# Nanobody variants against the ribonuclease P protein

The target was the protein component of ribonuclease P from Bacillota.

Target sequence: MESIRKNDDFRLCYQQGRSCANRYLVLYVRKNGTDTSRIGISVSKKVGNSVVRHRIKRLVKESYRLHEKEFDSGSDYVVVGRRSADGASYQEIERALLALMKSTGSMNR

Starting nanobody, numbered sequentially along the chain: QVQLVESGGALVQPGGSLRLSCAASGRTDLILNVRWYRQAPGKEREWVAYILFELDLTLYEDSVKGRFTISRDDARNTVYLQMNSLKPEDTAVYYCAAYRVEDDLIRTYWGQGTQVTVSS

This is the structural model for those sequences.
Amino acid sequence: MESIRKNDDFRLCYQQGRSCANRYLVLYVRKNGTDTSRIGISVSKKVGNSVVRHRIKRLVKESYRLHEKEFDSGSDYVVVGRRSADGASYQEIERALLALMKSTGSMNR
Amino acid sequence: QVQLVESGGALVQPGGSLRLSCAASGRTDLILNVRWYRQAPGKEREWVAYILFELDLTLYEDSVKGRFTISRDDARNTVYLQMNSLKPEDTAVYYCAAYRVEDDLIRTYWGQGTQVTVSS
Repeated sequence: MESIRKNDDFRLCYQQGRSCANRYLVLYVRKNGTDTSRIGISVSKKVGNSVVRHRIKRLVKESYRLHEKEFDSGSDYVVVGRRSADGASYQEIERALLALMKSTGSMNR
Repeated sequence: QVQLVESGGALVQPGGSLRLSCAASGRTDLILNVRWYRQAPGKEREWVAYILFELDLTLYEDSVKGRFTISRDDARNTVYLQMNSLKPEDTAVYYCAAYRVEDDLIRTYWGQGTQVTVSS
């Protein structure tokens, strides 16, 4: 699992990426010109305190890690945690991420 | 459907200021972001500023950084572009665009544009 590290790369996803949203998450997707996909996760302070935000990030990361070979390679994915993600179960986050990957055409086969 | 109406465009002297408004009506509940673009005569439309609602994140094209500020009034469903230190090269029709979630896709809605002219 590779992570997006630079703020400029997040900015490119927000500005140029395909996007979709559901109750829990927003997903931005942009081709990165390489063979390797990367993930970045943003959760606003408006969603909750640091414990809440870190939990949401952990659930998204785990869902991504377990499913990443089902996703297209060579894309930057930025996932934004929404207010409703506070208190969401792993299964709810997993389902939400997979639905957004499907909606953006990011699932291989 | 979303309808966008820009206003606030005017003739102004170099160094002056204007505030543009982009008022949204209709199905505004799933708008993710709003962008300002501008198009000068004979040129391609270019991006100017961007506000991402979920993160309150703002982004600007380099030539306007420090002079332009995009902001939002949720109560009025309106996005603003505050333009300071205006230059003749800022002369253009300014458009707002709203990006809204519709089923599985993001749909873009455009306003009609508002003319900004910067000349002595």

Every structure and binding outcome described here was computed rather than measured.

## 1. p.Arg35Asp

Predicted affinity for the p.Arg35Asp variant went down relative to the starting nanobody, which remained the parent sequence. In CDR1, Arg35 had only grazed target Tyr14 and Gln15, yet with aspartate the binder could not be placed reliably. Such light contacts did not explain the loss, though the shorter reach or reversed charge may have mattered.

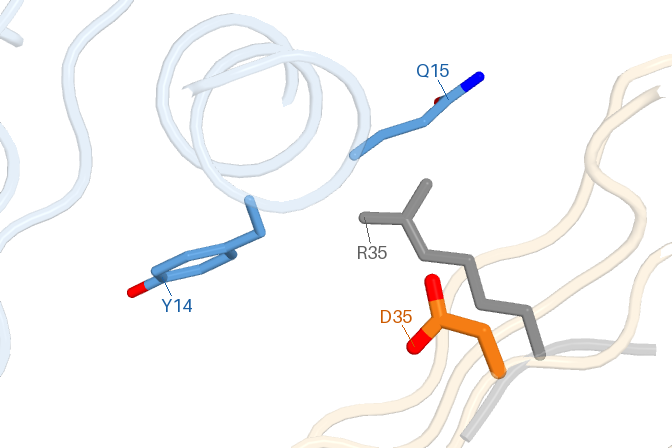
p.Arg35Asp beside target Tyr14 and Gln15, with the old side chain gray, the new one orange and target residues blue. Dashes in these pictures mark polar contacts in a single prediction; the description keeps to bonds found in a majority of the models.

## 2. p.Leu57His

Under p.Leu57His, the modelled affinity moved downward. Leu57 in CDR2 had rested against Tyr14 on a target helix, whereas histidine gave no dependable complex. The aromatic ring probably suited a nonpolar neighbour better than a polar one.

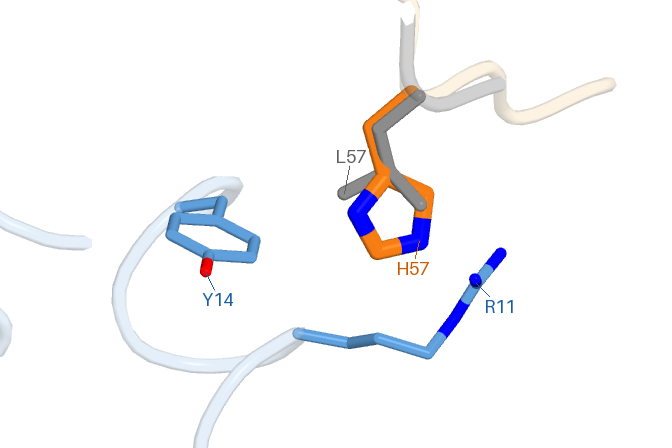
p.Leu57His with target Arg11 and Tyr14.

## 3. p.Leu55Met

Incorporating p.Leu55Met reduced predicted affinity. Leu55 in CDR2 had nestled among target Tyr14, Ser42, Ser44 and Val80; with methionine, the binding arrangement became uncertain. Since both side chains are hydrophobic, leucine's particular length and branching seemed to matter.

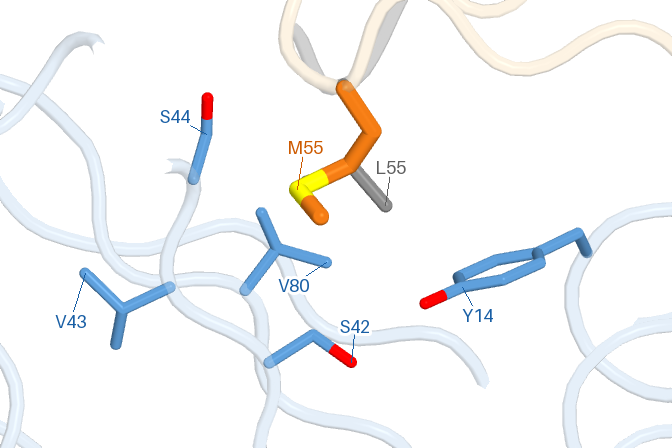
p.Leu55Met among target Tyr14, Ser42, Ser44 and Val80.

## 4. p.Glu54Trp

Predicted affinity for the p.Glu54Trp variant fell. Glu54 in CDR2 had lain against target Val80 and Arg82, forming a salt bridge with the arginine. Tryptophan yielded no convincing complex, plausibly because it removed the negative charge while adding bulk.

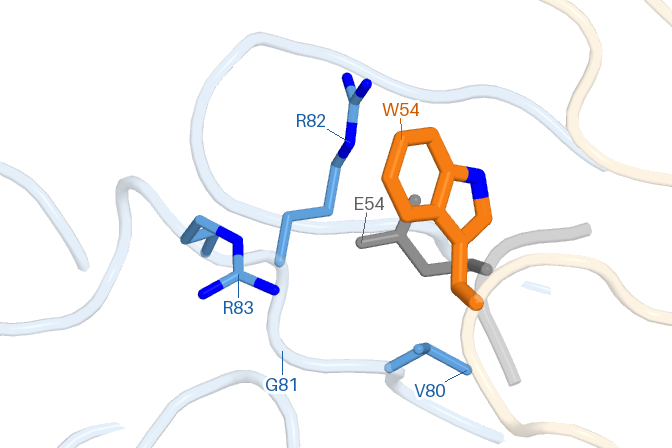
p.Glu54Trp near target Val80, Gly81, Arg82 and Arg83.

## 5. p.Glu54Tyr

Under p.Glu54Tyr, computed affinity also moved downward, and the binder's placement was again unresolved. Tyrosine can form hydrogen bonds, but it could not reproduce glutamate's charge pairing with target Arg82. Together, the two trials suggested that a large neutral ring suited this position poorly.

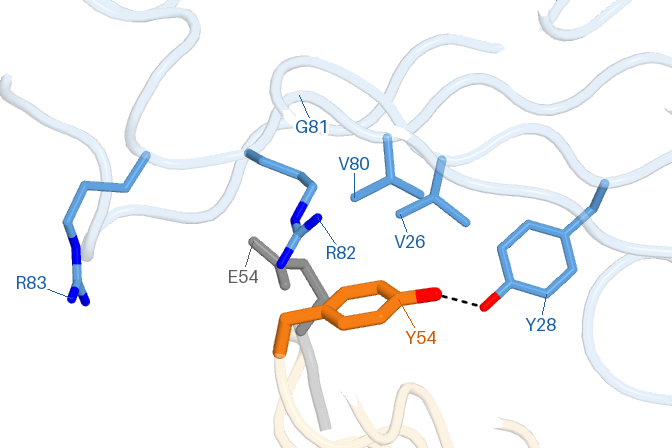
p.Glu54Tyr near target Val26, Tyr28, Val80 and Arg82.

## 6. p.Asp103Phe

Incorporating p.Asp103Phe left predicted affinity about the same, and the change was not kept. Asp103 in CDR3 had no lasting contact with the target, and phenylalanine merely brushed target Ala21. The position apparently lay too far toward the edge for even this large chemical difference to count.

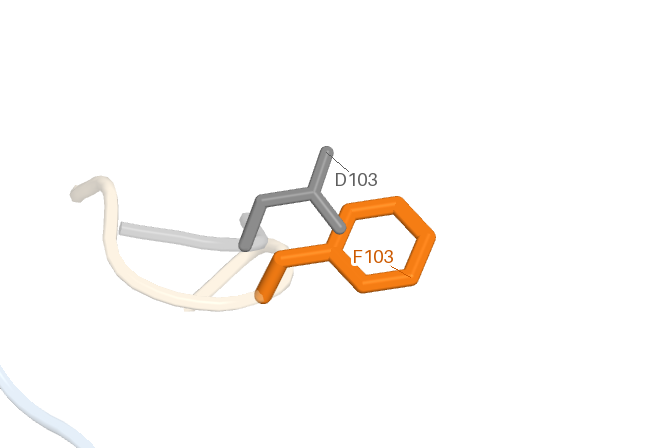
p.Asp103Phe, with the old binder laid onto the new pose and no target residue near enough to draw.

## 7. p.Asp56Ser

Predicted affinity for the p.Asp56Ser variant went down. Asp56 in CDR2 had formed a salt bridge with target Lys46, and the serine variant settled into no reliable orientation. Being small and polar was seemingly insufficient without the negative charge.

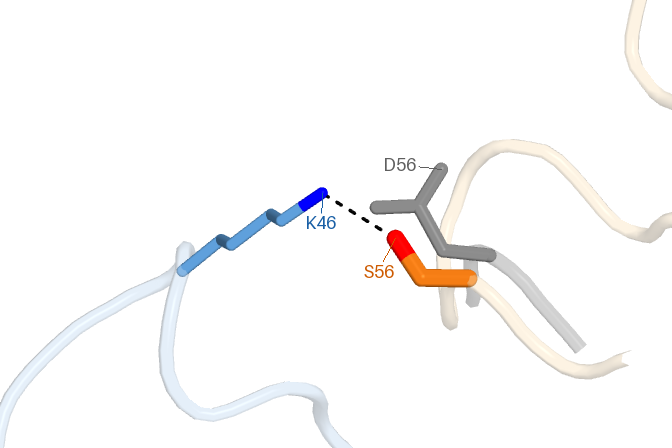
p.Asp56Ser opposite target Lys46.

## 8. p.Ile106Ser

Under p.Ile106Ser, modelled affinity hardly moved, so the parent sequence was retained. Ile106 in CDR3 had leaned on Ser19 and Cys20 in a target strand, while serine made no persistent contact. That packing therefore appeared to contribute little in this background.

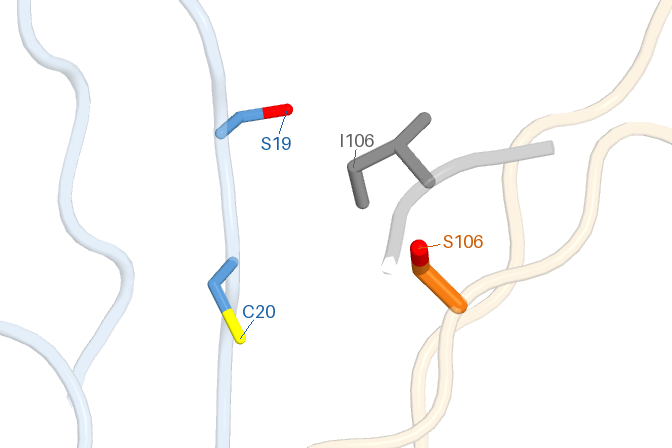
p.Ile106Ser beside target Ser19 and Cys20.

## 9. p.Asp104Asn

Incorporating p.Asp104Asn boosted predicted affinity, and the variant became the parent sequence. Asp104 in CDR3 had only skimmed target Cys20; asparagine made light contact with target Cys20, Ala21, Asn22 and Ser103. An amide of similar size removes the charge and adds a hydrogen-bond donor, which may have suited this patch, although the contacts were too faint to settle the reason.

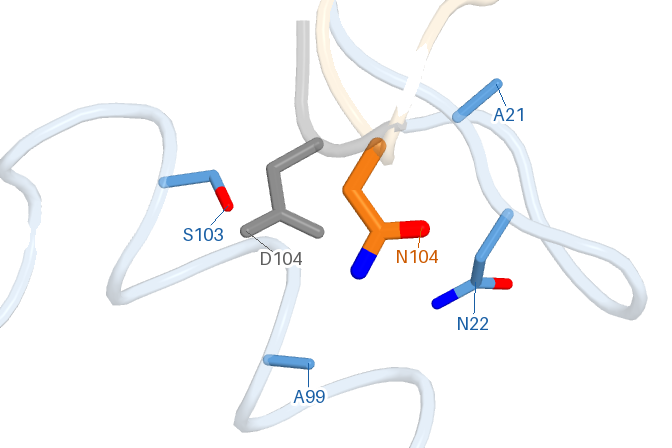
p.Asp104Asn near target Ala21, Asn22, Ala99 and Ser103, with the old binder laid onto the new pose.

## 10. p.Leu30Asp

Predicted affinity for the p.Leu30Asp variant went up sharply, and the change joined Asn104 in the parent sequence. Leu30 in CDR1 had lacked a stable partner, whereas aspartate formed a salt bridge with Arg82 in a target loop.

Other contacts appeared too. Binder Tyr50 hydrogen-bonded to target Tyr28, binder Glu54 bonded to the backbone of target Arg83, and binder Val101 settled against target Asn22. The added charge pair may thus have steadied the wider interface.

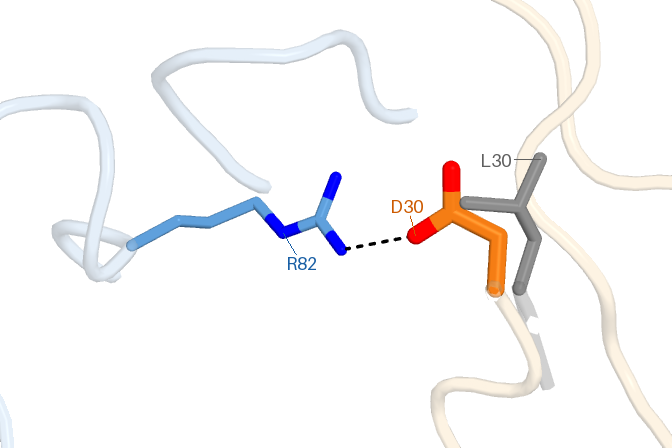
p.Leu30Asp opposite target Arg82.

## 11. p.Leu57Asn

Under p.Leu57Asn, computed affinity moved steeply downward, so leucine stayed. Its close contact with target Tyr14 dwindled to a glancing one with asparagine. Binder Glu54 also lost target Val80 and the Arg83 backbone, and binder Val101 lost its packing against target Asn22. As with histidine, a polar side chain seemed a poor cover for the tyrosine ring.

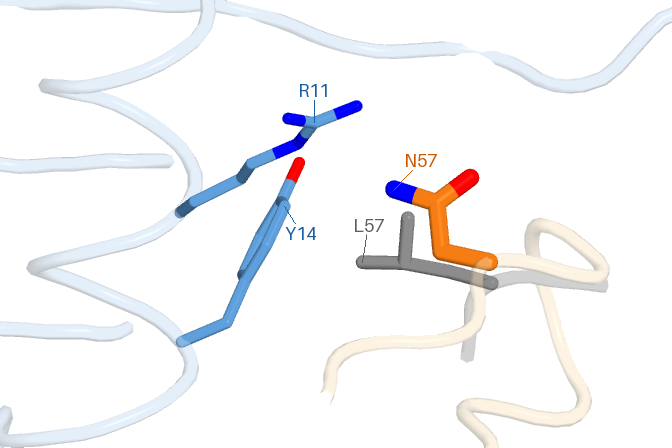
p.Leu57Asn with target Arg11 and Tyr14.

## 12. p.Asn104Tyr

Incorporating p.Asn104Tyr greatly reduced predicted affinity, and the change was dropped. In the parent sequence, Asn104 by now hydrogen-bonded to target Asn22, while its backbone bonded to target Ser103 and the backbone of target Ala21. Tyrosine simply rested against Asn22.

Farther away, binder Tyr50 lost its bond to target Tyr28, and binder Glu54 lost target Val80 and Arg83. The ring was probably too bulky for the close approach that asparagine allowed.

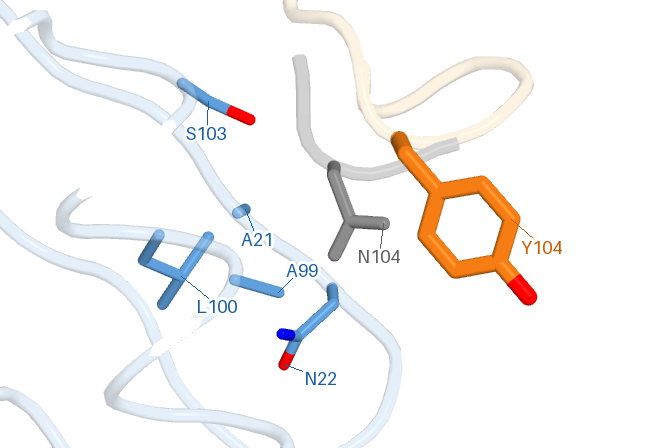
p.Asn104Tyr among target Ala21, Asn22, Ala99, Leu100 and Ser103.

## 13. p.Val101Ala

Predicted affinity for the p.Val101Ala variant stayed about the same, and valine was retained. This CDR3 residue had fitted against target Ala21 and Asn22, whereas alanine scarcely reached target Ala21 and Arg82.

Binder Glu54 gave up its packing and salt bridge with target Arg82 and its bond to Arg83, but its backbone gained a hydrogen bond to target Ser44. Binder Tyr50 gained one to the backbone of target Tyr14. These exchanges may have roughly cancelled.

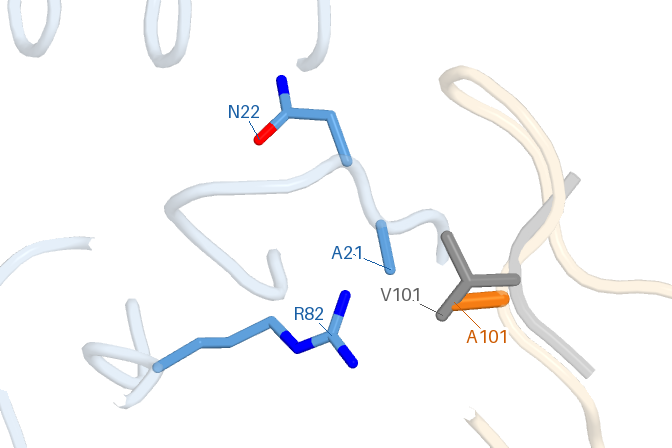
p.Val101Ala near target Ala21, Asn22 and Arg82.

## 14. p.Arg35His

Under p.Arg35His, modelled affinity dropped a long way, leaving the parent sequence unchanged. Arg35 at this stage hydrogen-bonded to the backbone of target Tyr14 and Gln15, while histidine held no consistent contact. Binder Asn104 also lost its backbone bonds to target Ala21 and Ser103.

New contacts from binder Glu54 to target Ser44 and from binder Leu59 to target Tyr14 did not compensate. Histidine, like aspartate, probably lacked arginine's ability to donate hydrogen bonds at long reach.

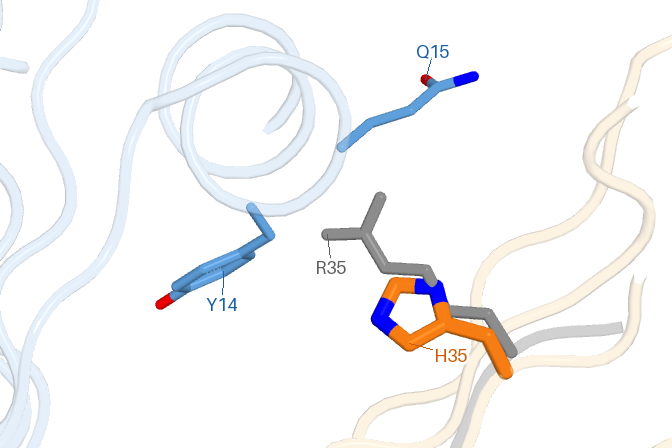
p.Arg35His beside target Tyr14 and Gln15.

## 15. p.Leu52Asp

Incorporating p.Leu52Asp raised predicted affinity, and the change entered the parent sequence. This CDR2 position traded nonpolar contact with target Tyr14 for a hydrogen bond to Tyr28 on a target strand.

The gain came although binder Glu54 lost target Val80 and Arg83, and binder Leu55 lost target Ser42. A tyrosine hydroxyl is a good donor for a carboxylate, and that pairing may have outweighed the losses.

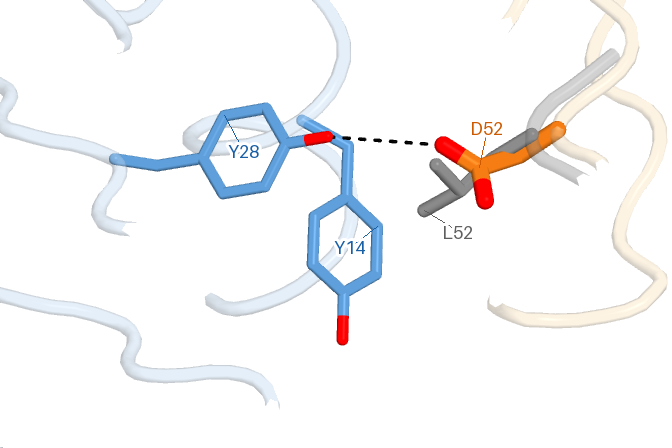
p.Leu52Asp with target Tyr14 and Tyr28.

## 16. p.Leu55Val

Predicted affinity for the p.Leu55Val variant went down, so leucine was kept. It had spanned target Tyr14 and Val80, but the shorter valine held only Val80. Binder Glu54 and Val101 lost packing against target Arg82 and Asn22, respectively, and binder Asn104 lost its backbone bond to target Ala21. Alongside methionine, this suggested a site sensitive to both length and shape.

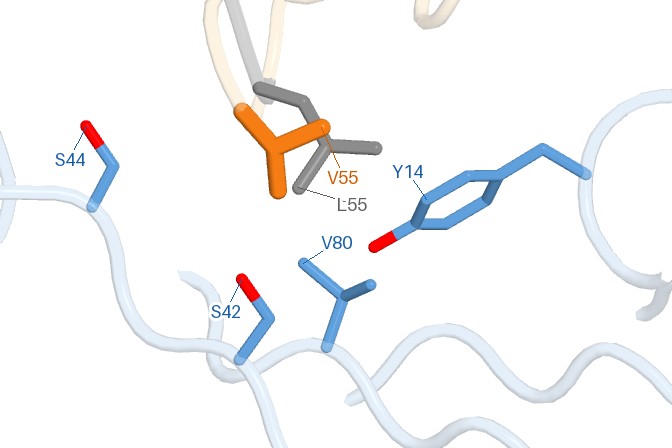
p.Leu55Val among target Tyr14, Ser42, Ser44 and Val80.

## 17. p.Asn104Leu

Under p.Asn104Leu, computed affinity moved sharply downward, and asparagine stayed. Leucine lay against target Asn22 but made none of asparagine's hydrogen bonds. Binder Leu105 also lost its backbone pairing with target Ala21, and binder Val101 its packing against target Asn22. Taken with aspartate and tyrosine, the result pointed to a preference for a compact, neutral amide.

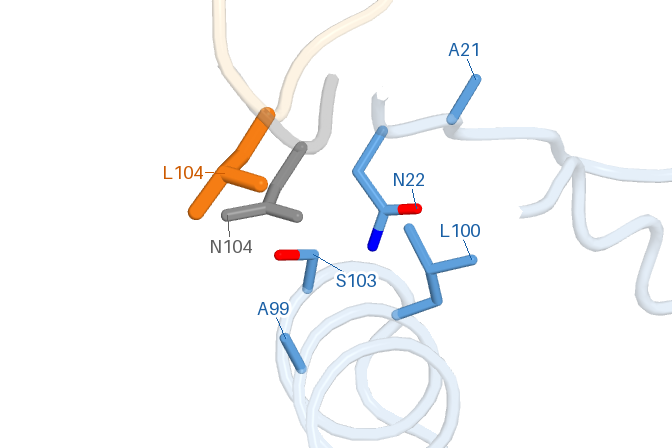
p.Asn104Leu among target Ala21, Asn22, Ala99, Leu100 and Ser103.

## The best design and what the predictions favored

The best design combined p.Leu30Asp, p.Leu52Asp and p.Asp104Asn. It was predicted to bind far better than the starting nanobody, and its interface was modelled with confidence.

Final sequence: QVQLVESGGALVQPGGSLRLSCAASGRTDDILNVRWYRQAPGKEREWVAYIDFELDLTLYEDSVKGRFTISRDDARNTVYLQMNSLKPEDTAVYYCAAYRVEDNLIRTYWGQGTQVTVSS

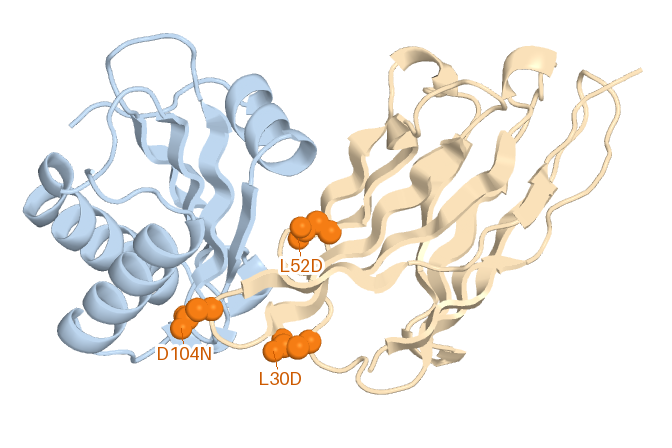
The whole final complex, with the target pale blue, the binder pale orange and side chains that differ from the start as orange spheres.

The predictions favored acidic binder residues opposite the target's basic ones: Asp30 and Glu54 facing Arg82, and Asp56 facing Lys46. Aspartate was also preferred to leucine at binder position 52, where it hydrogen-bonded to target Tyr28. At binder positions 55 and 57, however, leucine fared best, with both residues covering target Tyr14 and Leu55 also reaching target Val80.

Hydrogen bonding appeared to carry much of the remaining interface. Binder position 35 favored the long arginine, which reached the backbone of target Tyr14 and Gln15. Binder position 104 favored asparagine beside target Ala21, Asn22 and Ser103. The single changes tried at binder positions 101, 103 and 106 made little difference.

In the binder, the predictions argued against shorter side chains at 35, aromatic rings at 54, methionine or valine at 55, loss of charge at 56, polar residues at 57, and acidic, aromatic or hydrophobic replacements for Asn104.